# Nanobody substitutions against subtilisin inhibitor 1

The target is subtilisin inhibitor 1 from Mesangiospermae.

Target sequence: MAENQQTQSSENQHDELTNSVPVLPRAYGVLLGSTKTEWPECVGLTPDEAEKKIKEDMPRVQIQVVQPNSFVTMDFNKGRVRLYLDASGKVERPPRIG

Starting nanobody, numbered sequentially like the target: QVQLQESGGGLVQPGGSLRLSCAASGFTFSDYALRWYRQAPGEEREFVAFIYYDGDTKNYADSVKGRFTISRDNGKNTLYLQMNSLKPEDTAVYFCVALGPGRPDSWGQGTQVTVSS

All structures and effects on binding are computational calls on a predicted interface, and none is measured.

## Round 1: Y53W+T57F

Both substitutions enlarge CDR2 side chains of the starting design, which has no reliable pose from which to read contacts. On a first computational pass, the pair seems to hurt binding. The variant is also poorly placed, so contacts cannot explain the loss, and the starting design stays.

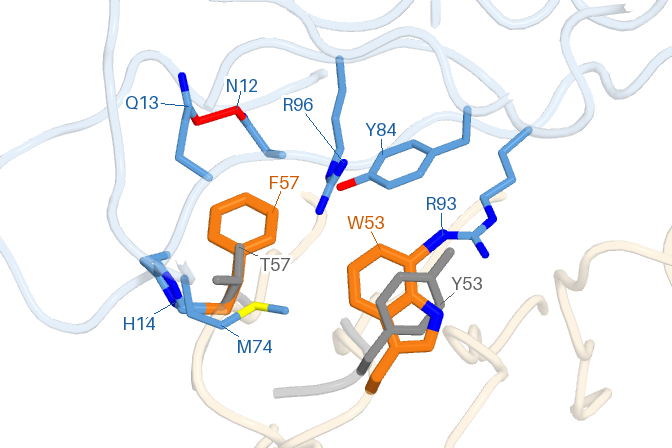
Y53W+T57F near target Y84, R93 and R96, with old side chains in gray, new ones in orange and target residues in blue. These views use one predicted model apiece and draw its polar contacts as dashes; the discussion ignores those that don't recur across predictions.

## Round 2: L99F+G100K

In CDR3, again without known contacts, a leucine becomes aromatic and a glycine gains a long, positive side chain. Predicted binding gets worse. No dependable pose emerges to suggest why, and both substitutions are dropped.

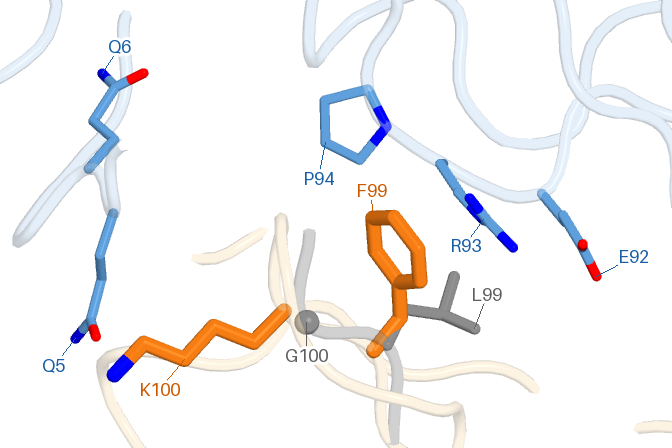
L99F+G100K near target E92, R93 and P94.

## Round 3: R35Q+Y52F

R35Q removes a positive charge from CDR1, and Y52F removes a hydroxyl from CDR2. Neither original residue has an established partner. Swapped into the starting design, the pair boosts predicted binding and is carried forward.

A credible pose now appears. Binder Q35 hydrogen-bonds to the backbone of target E92, and binder F52 rests against target E38, P40 and P94. A neutral amide may fit better than arginine beside target R93, and a plain phenyl ring may suit the nonpolar prolines, but the two effects cannot be separated.

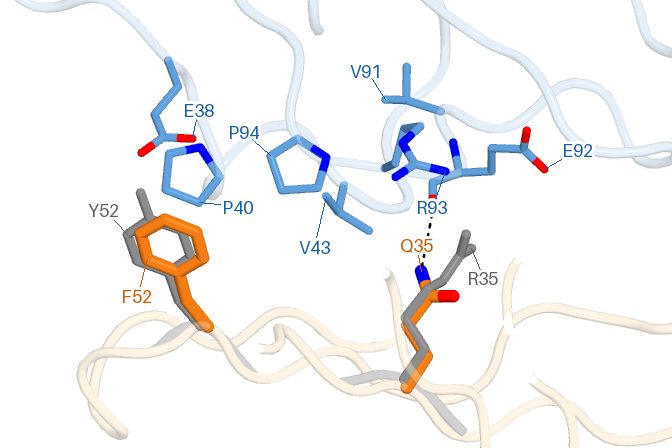
R35Q+Y52F with target E38, P40, E92 and P94.

## Round 4: D31I+R103H

Binder D31, in CDR1, has no persistent target contact. Binder R103, in CDR3, forms a salt bridge with target E92 while lying near the like charge of target R93. The prediction places this variant far below the best design so far, and it is set aside.

The pose becomes uncertain. Histidine is shorter than arginine and mostly neutral, so it probably cannot keep the salt bridge, although D31I may also contribute.

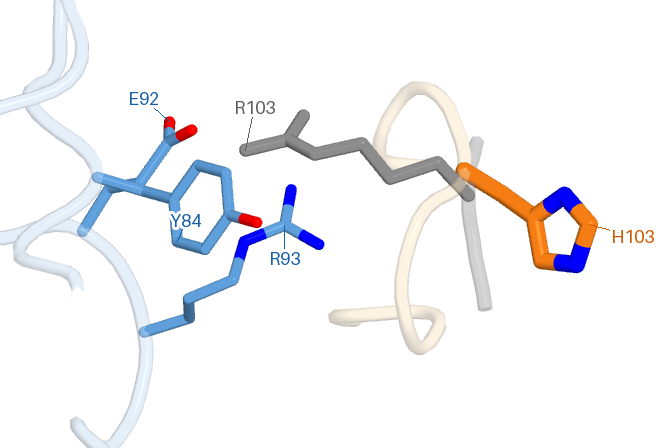
R103H with target Y84, E92 and R93.

## Round 5: F52L+L99F

Binder F52 lies against target E38, P40 and P94, and binder L99 against target R93. The predicted outcome of exchanging their side chain types is a large loss, so neither change is kept.

The complex is no longer well defined. Leucine may cover the prolines less well than a flat ring does, and phenylalanine may crowd target R93.

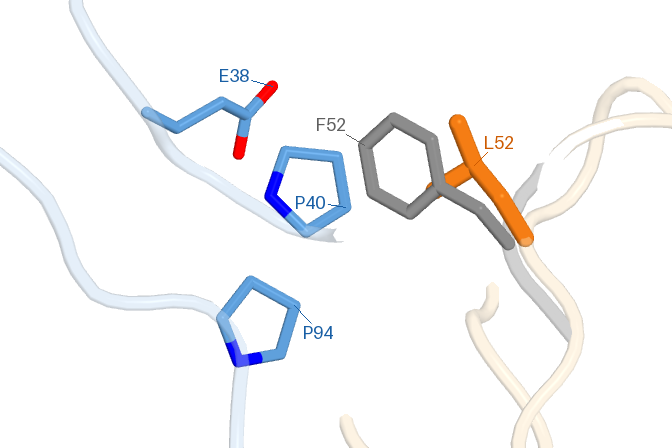
F52L with target E38, P40 and P94, overlaid on the earlier pose.

## Round 6: T57V+G102S

Binder T57, in CDR2, sits against target P40, while G102, in CDR3, has no lasting partner. The pair seems binding-neutral in the model and is not adopted.

Binder V57 touches target P40 and E41, and S102 grazes target R93. Binder R103 gains packing with target Y84 and a hydrogen bond to the L85 backbone, while binder F52 loses target P94. These shifts may offset one another. Valine resembles threonine in shape, which suggests that the hydroxyl at position 57 is dispensable.

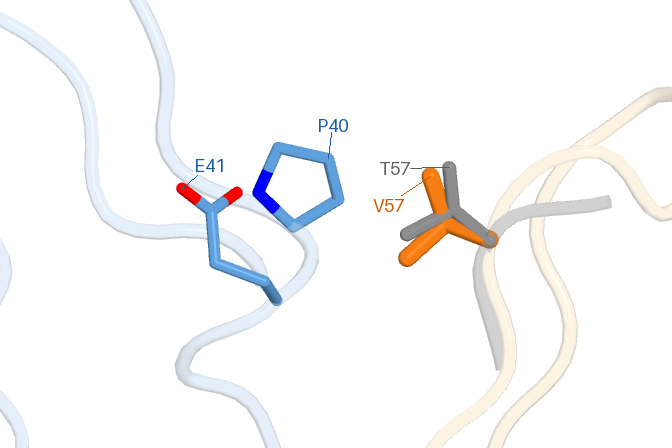
T57V with target P40 and E41.

## Round 7: N59F+R103H

Binder N59, in CDR2, hydrogen-bonds to the backbone of target V43, and binder R103 pairs with target E92. With both replaced, modelled binding gets much worse, and the variant is dropped.

No reliable pose remains. Phenylalanine has no polar group to offer a backbone, and histidine is a poor partner for glutamate, so two polar anchors may be lost at once.

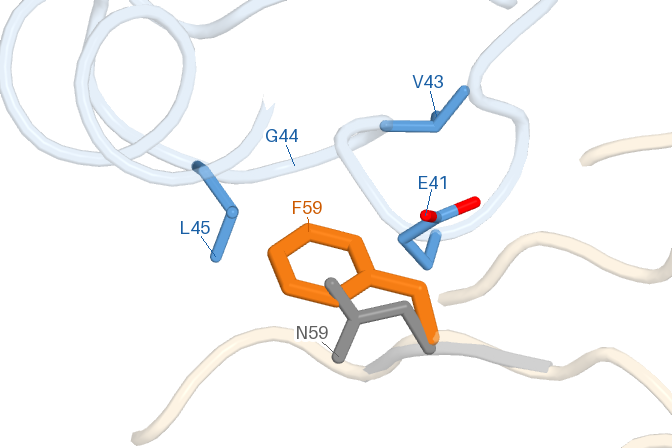
N59F with target E41, V43 and G44, overlaid on the earlier pose.

## Round 8: Q35M+F50N

Binder Q35 bonds to the backbone of target E92, and F50, in CDR2, covers target P40, V43 and P94. Introduced into the best design so far, the pair severely impairs predicted binding and is discarded.

The model cannot place this variant with confidence. Methionine lacks the hydrogen-bonding amide, while asparagine puts a small polar group against a nonpolar patch. Either mismatch could be responsible.

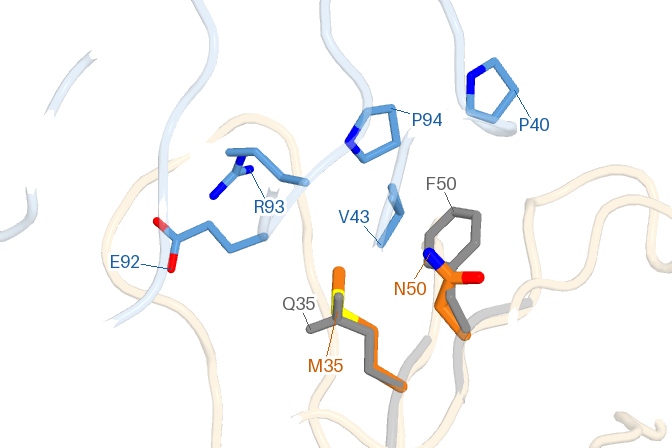
Q35M+F50N with target P40, V43, E92 and P94, overlaid on the earlier pose.

## Round 9: Y53H+R103H

Binder Y53 only brushes target E38, whereas binder R103 holds the salt bridge to target E92. The computed ranking puts the variant far below the best design so far, which stays.

The pose is again unresolved. R103H has now accompanied large losses with three different partners, which points toward the arginine without isolating its effect.

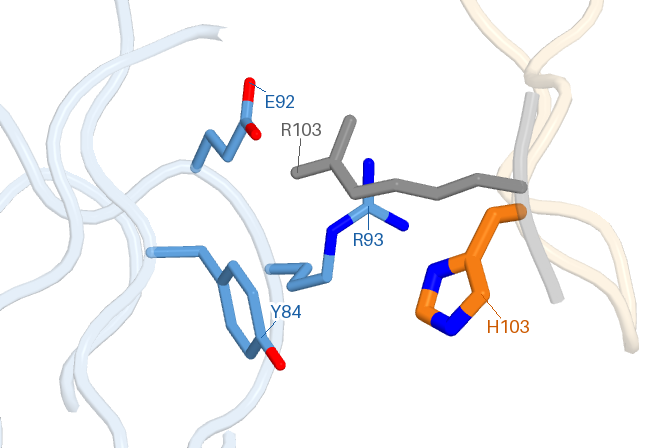
R103H with target Y84, E92 and R93.

## Round 10: F52I+Y53F

Binder F52 contacts target E38, P40 and P94, and its neighbor Y53 lightly touches E38. The expected result for target engagement is a large loss, and both residues are left as they were.

No settled pose is found. Like leucine, isoleucine may be unable to replace a ring against the prolines, though removing the Y53 hydroxyl could matter too.

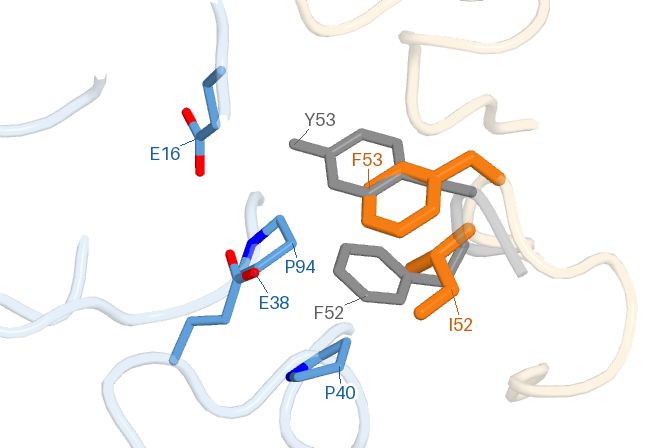
F52I+Y53F with target E38, P40 and P94, overlaid on the earlier pose.

## Round 11: F29I+G102S

Neither binder F29, in CDR1, nor G102, in CDR3, contacts the target consistently. The pair seems to help predicted binding and is carried forward.

I29 and S102 also lack stable target contacts, so direct interactions do not explain the gain. An effect on loop shape is possible. G102S was part of a neutral pair in round 6, but neither substitution has been tested alone.

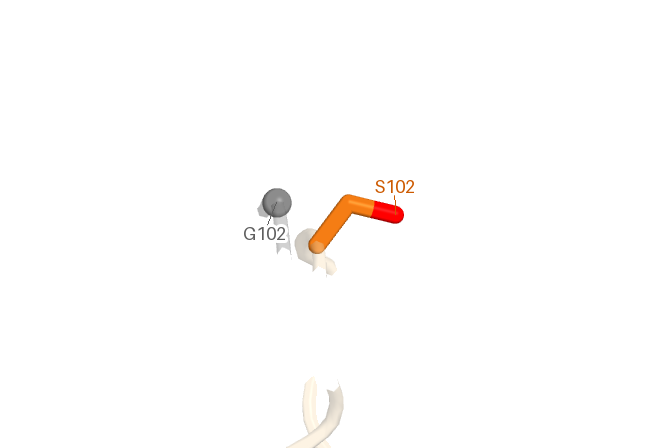
G102S, with no target residue close enough to be drawn.

## Round 12: Y53R+N59L

Binder Y53 skims target E38, and binder N59 bonds to the target V43 backbone. For this pair, predicted binding gets much worse, and it is not retained.

The variant has no trustworthy pose. Arginine could in principle pair with target E38, but no such benefit shows. Leucine is close to asparagine in size yet cannot make its hydrogen bond, a plausible source of the loss.

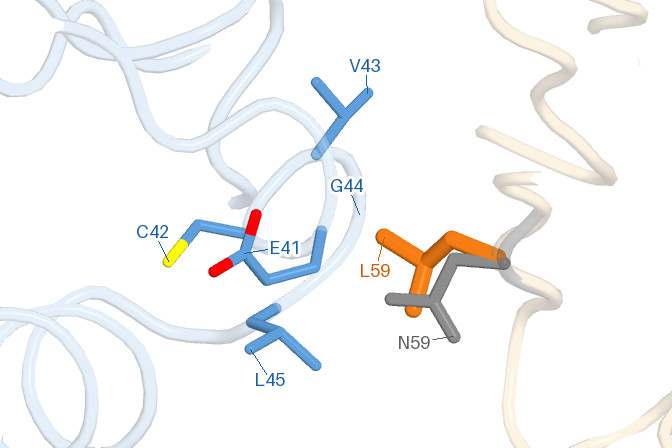
N59L with target E41, V43 and G44, overlaid on the earlier pose.

## Round 13: N59R+L99I

Binder N59 engages the backbone of target V43, and binder L99 leans on target R93. Placed in the best design so far, the substitutions sharply impair modelled binding and are dropped.

The binder's placement becomes doubtful. Arginine can donate hydrogen bonds but may be too long for a site that suits asparagine. Isoleucine branches closer to the backbone than leucine and may fit differently against target R93.

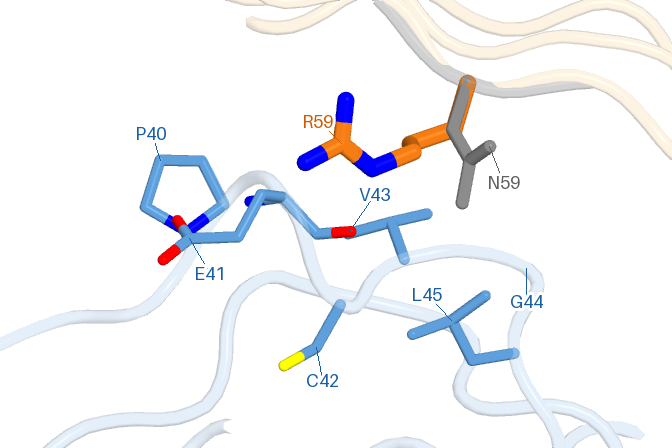
N59R with target P40, E41 and V43, overlaid on the earlier pose.

## Round 14: Q35P+L99W

Binder Q35 supplies a hydrogen bond to the target E92 backbone, and binder L99 contacts target R93. The prediction ranks the pair far below the best design so far, which is unchanged.

No convincing pose is obtained. Proline removes the amide and may distort the binder's backbone, while tryptophan may be too bulky beside target R93.

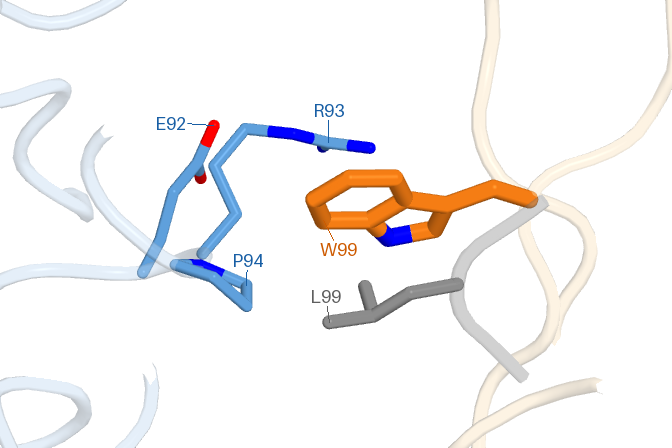
L99W with target E92, R93 and P94, overlaid on the earlier pose.

## Round 15: Q35N+K58I

Q35N shortens the binder side chain that bonds to the target E92 backbone. K58I removes a CDR2 charge that has no regular target partner. The predicted outcome is an improvement, and both are carried forward.

Binder N35 keeps the hydrogen bond, and I58 makes no stable target contact. Nearby, binder N59 gains a hydrogen bond to the target P40 backbone and packing with E41. Binder F52 also picks up contact with target E38, which had lapsed in the preceding best design. CDR2 may be seated more closely, through either substitution or both.

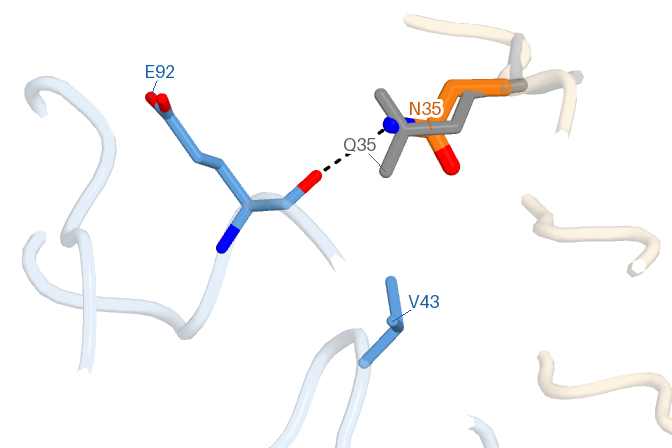
Q35N with target V43 and E92, the earlier binder overlaid on the new pose.

## Round 16: T57L+R103T

Binder T57 rests on target P40. By now, binder R103 bonds to the backbones of target Q67 and L85, lies against Y84 and pairs with E92, still close to R93. In the model, the pair seems to hurt binding badly and is discarded.

The pose loses definition. Threonine has neither the reach nor the charge for arginine's network, a likely cause, although leucine may also crowd target P40.

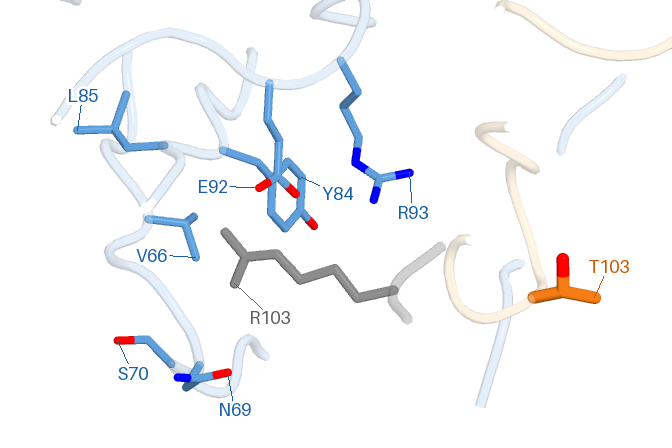
R103T with target Y84, L85, E92 and R93, overlaid on the earlier pose.

## Round 17: F50W+S102D

Binder F50 covers target P40, V43 and P94, and binder S102 now just reaches target R93. With these substitutions, computed binding gets much worse, and neither is kept.

The model offers no firm pose. Tryptophan may overfill the space that phenylalanine occupies. Aspartate might attract target R93, but could also be repelled by neighboring E92.

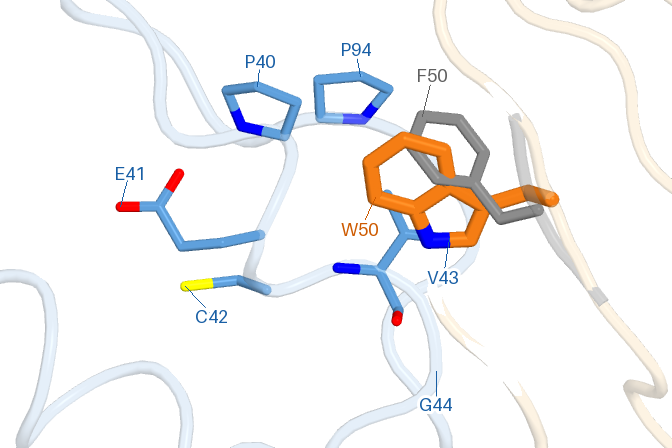
F50W with target P40, V43 and P94, overlaid on the earlier pose.

## Round 18: Y53N+T57S

Binder Y53 now hydrogen-bonds to target E38, and binder T57 touches target P40. Swapped into the best design so far, the smaller side chains greatly impair predicted binding and are not adopted.

Binder S57 still touches target P40, but N53 has no lasting contact. Asparagine is probably too short to reach target E38, though the methyl group lost at position 57 may also count.

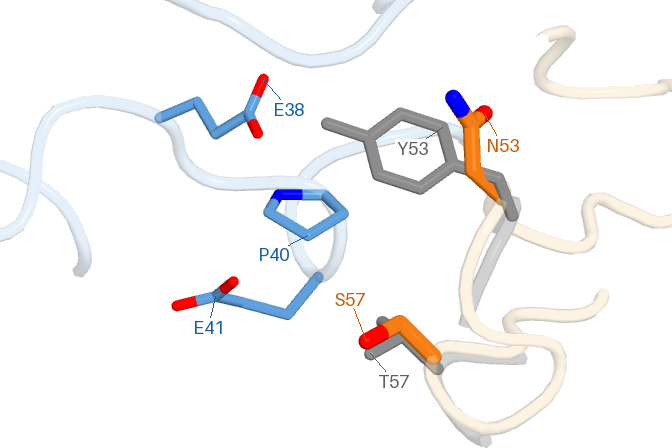
Y53N+T57S with target E38, P40 and E41.

## Final design and target preferences

The best design comes from round 15 and differs from the start by F29I, R35N, Y52F, K58I and G102S. Its predicted binding is far better, and its interface is modelled with confidence.

Final sequence: QVQLQESGGGLVQPGGSLRLSCAASGFTISDYALNWYRQAPGEEREFVAFIFYDGDTINYADSVKGRFTISRDNGKNTLYLQMNSLKPEDTAVYFCVALGPSRPDSWGQGTQVTVSS

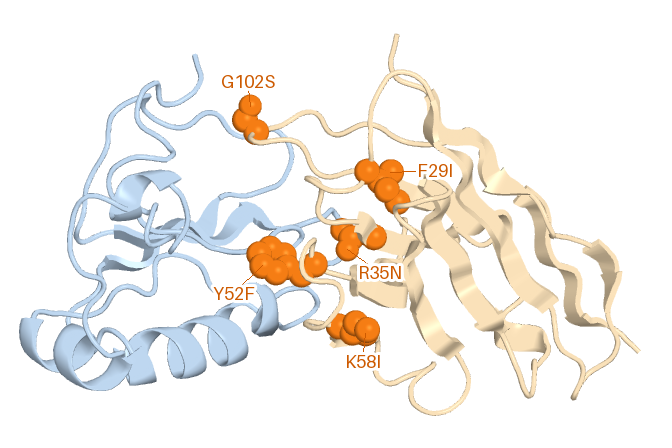
The final complex, with the target in pale blue, the binder in pale orange and side chains that differ from the start as orange spheres.

Every round changes two residues, so preferences at single positions are inferences. The predictions favor phenylalanine at binder positions 50 and 52, over the nonpolar patch formed by target P40, V43 and P94. Binder framework F47 extends this cover to target V43 and G44, and a small branched residue at 57, threonine or valine, suits target P40.

Around that patch, the predictions favor polar groups of the right length. These are a neutral amide at binder 35 for the target E92 backbone, asparagine at 59 for the P40 and V43 backbones, and tyrosine at 53 for E38. In the unchanged framework, binder Y37 hydrogen-bonds to target D86, and the R45 backbone to target S88.

In CDR3, the predictions favor complementing both target E92 and R93. Binder R103 pairs with E92 and also reaches target Q67, Y84 and L85. Target R93 is met by binder L99, the G100 backbone and a salt bridge from D105.

The predictions disfavor variants that shorten binder R103 or replace Y53, N59 or L99, that lose the amide at 35 or the ring at 52, or that put asparagine or tryptophan at 50.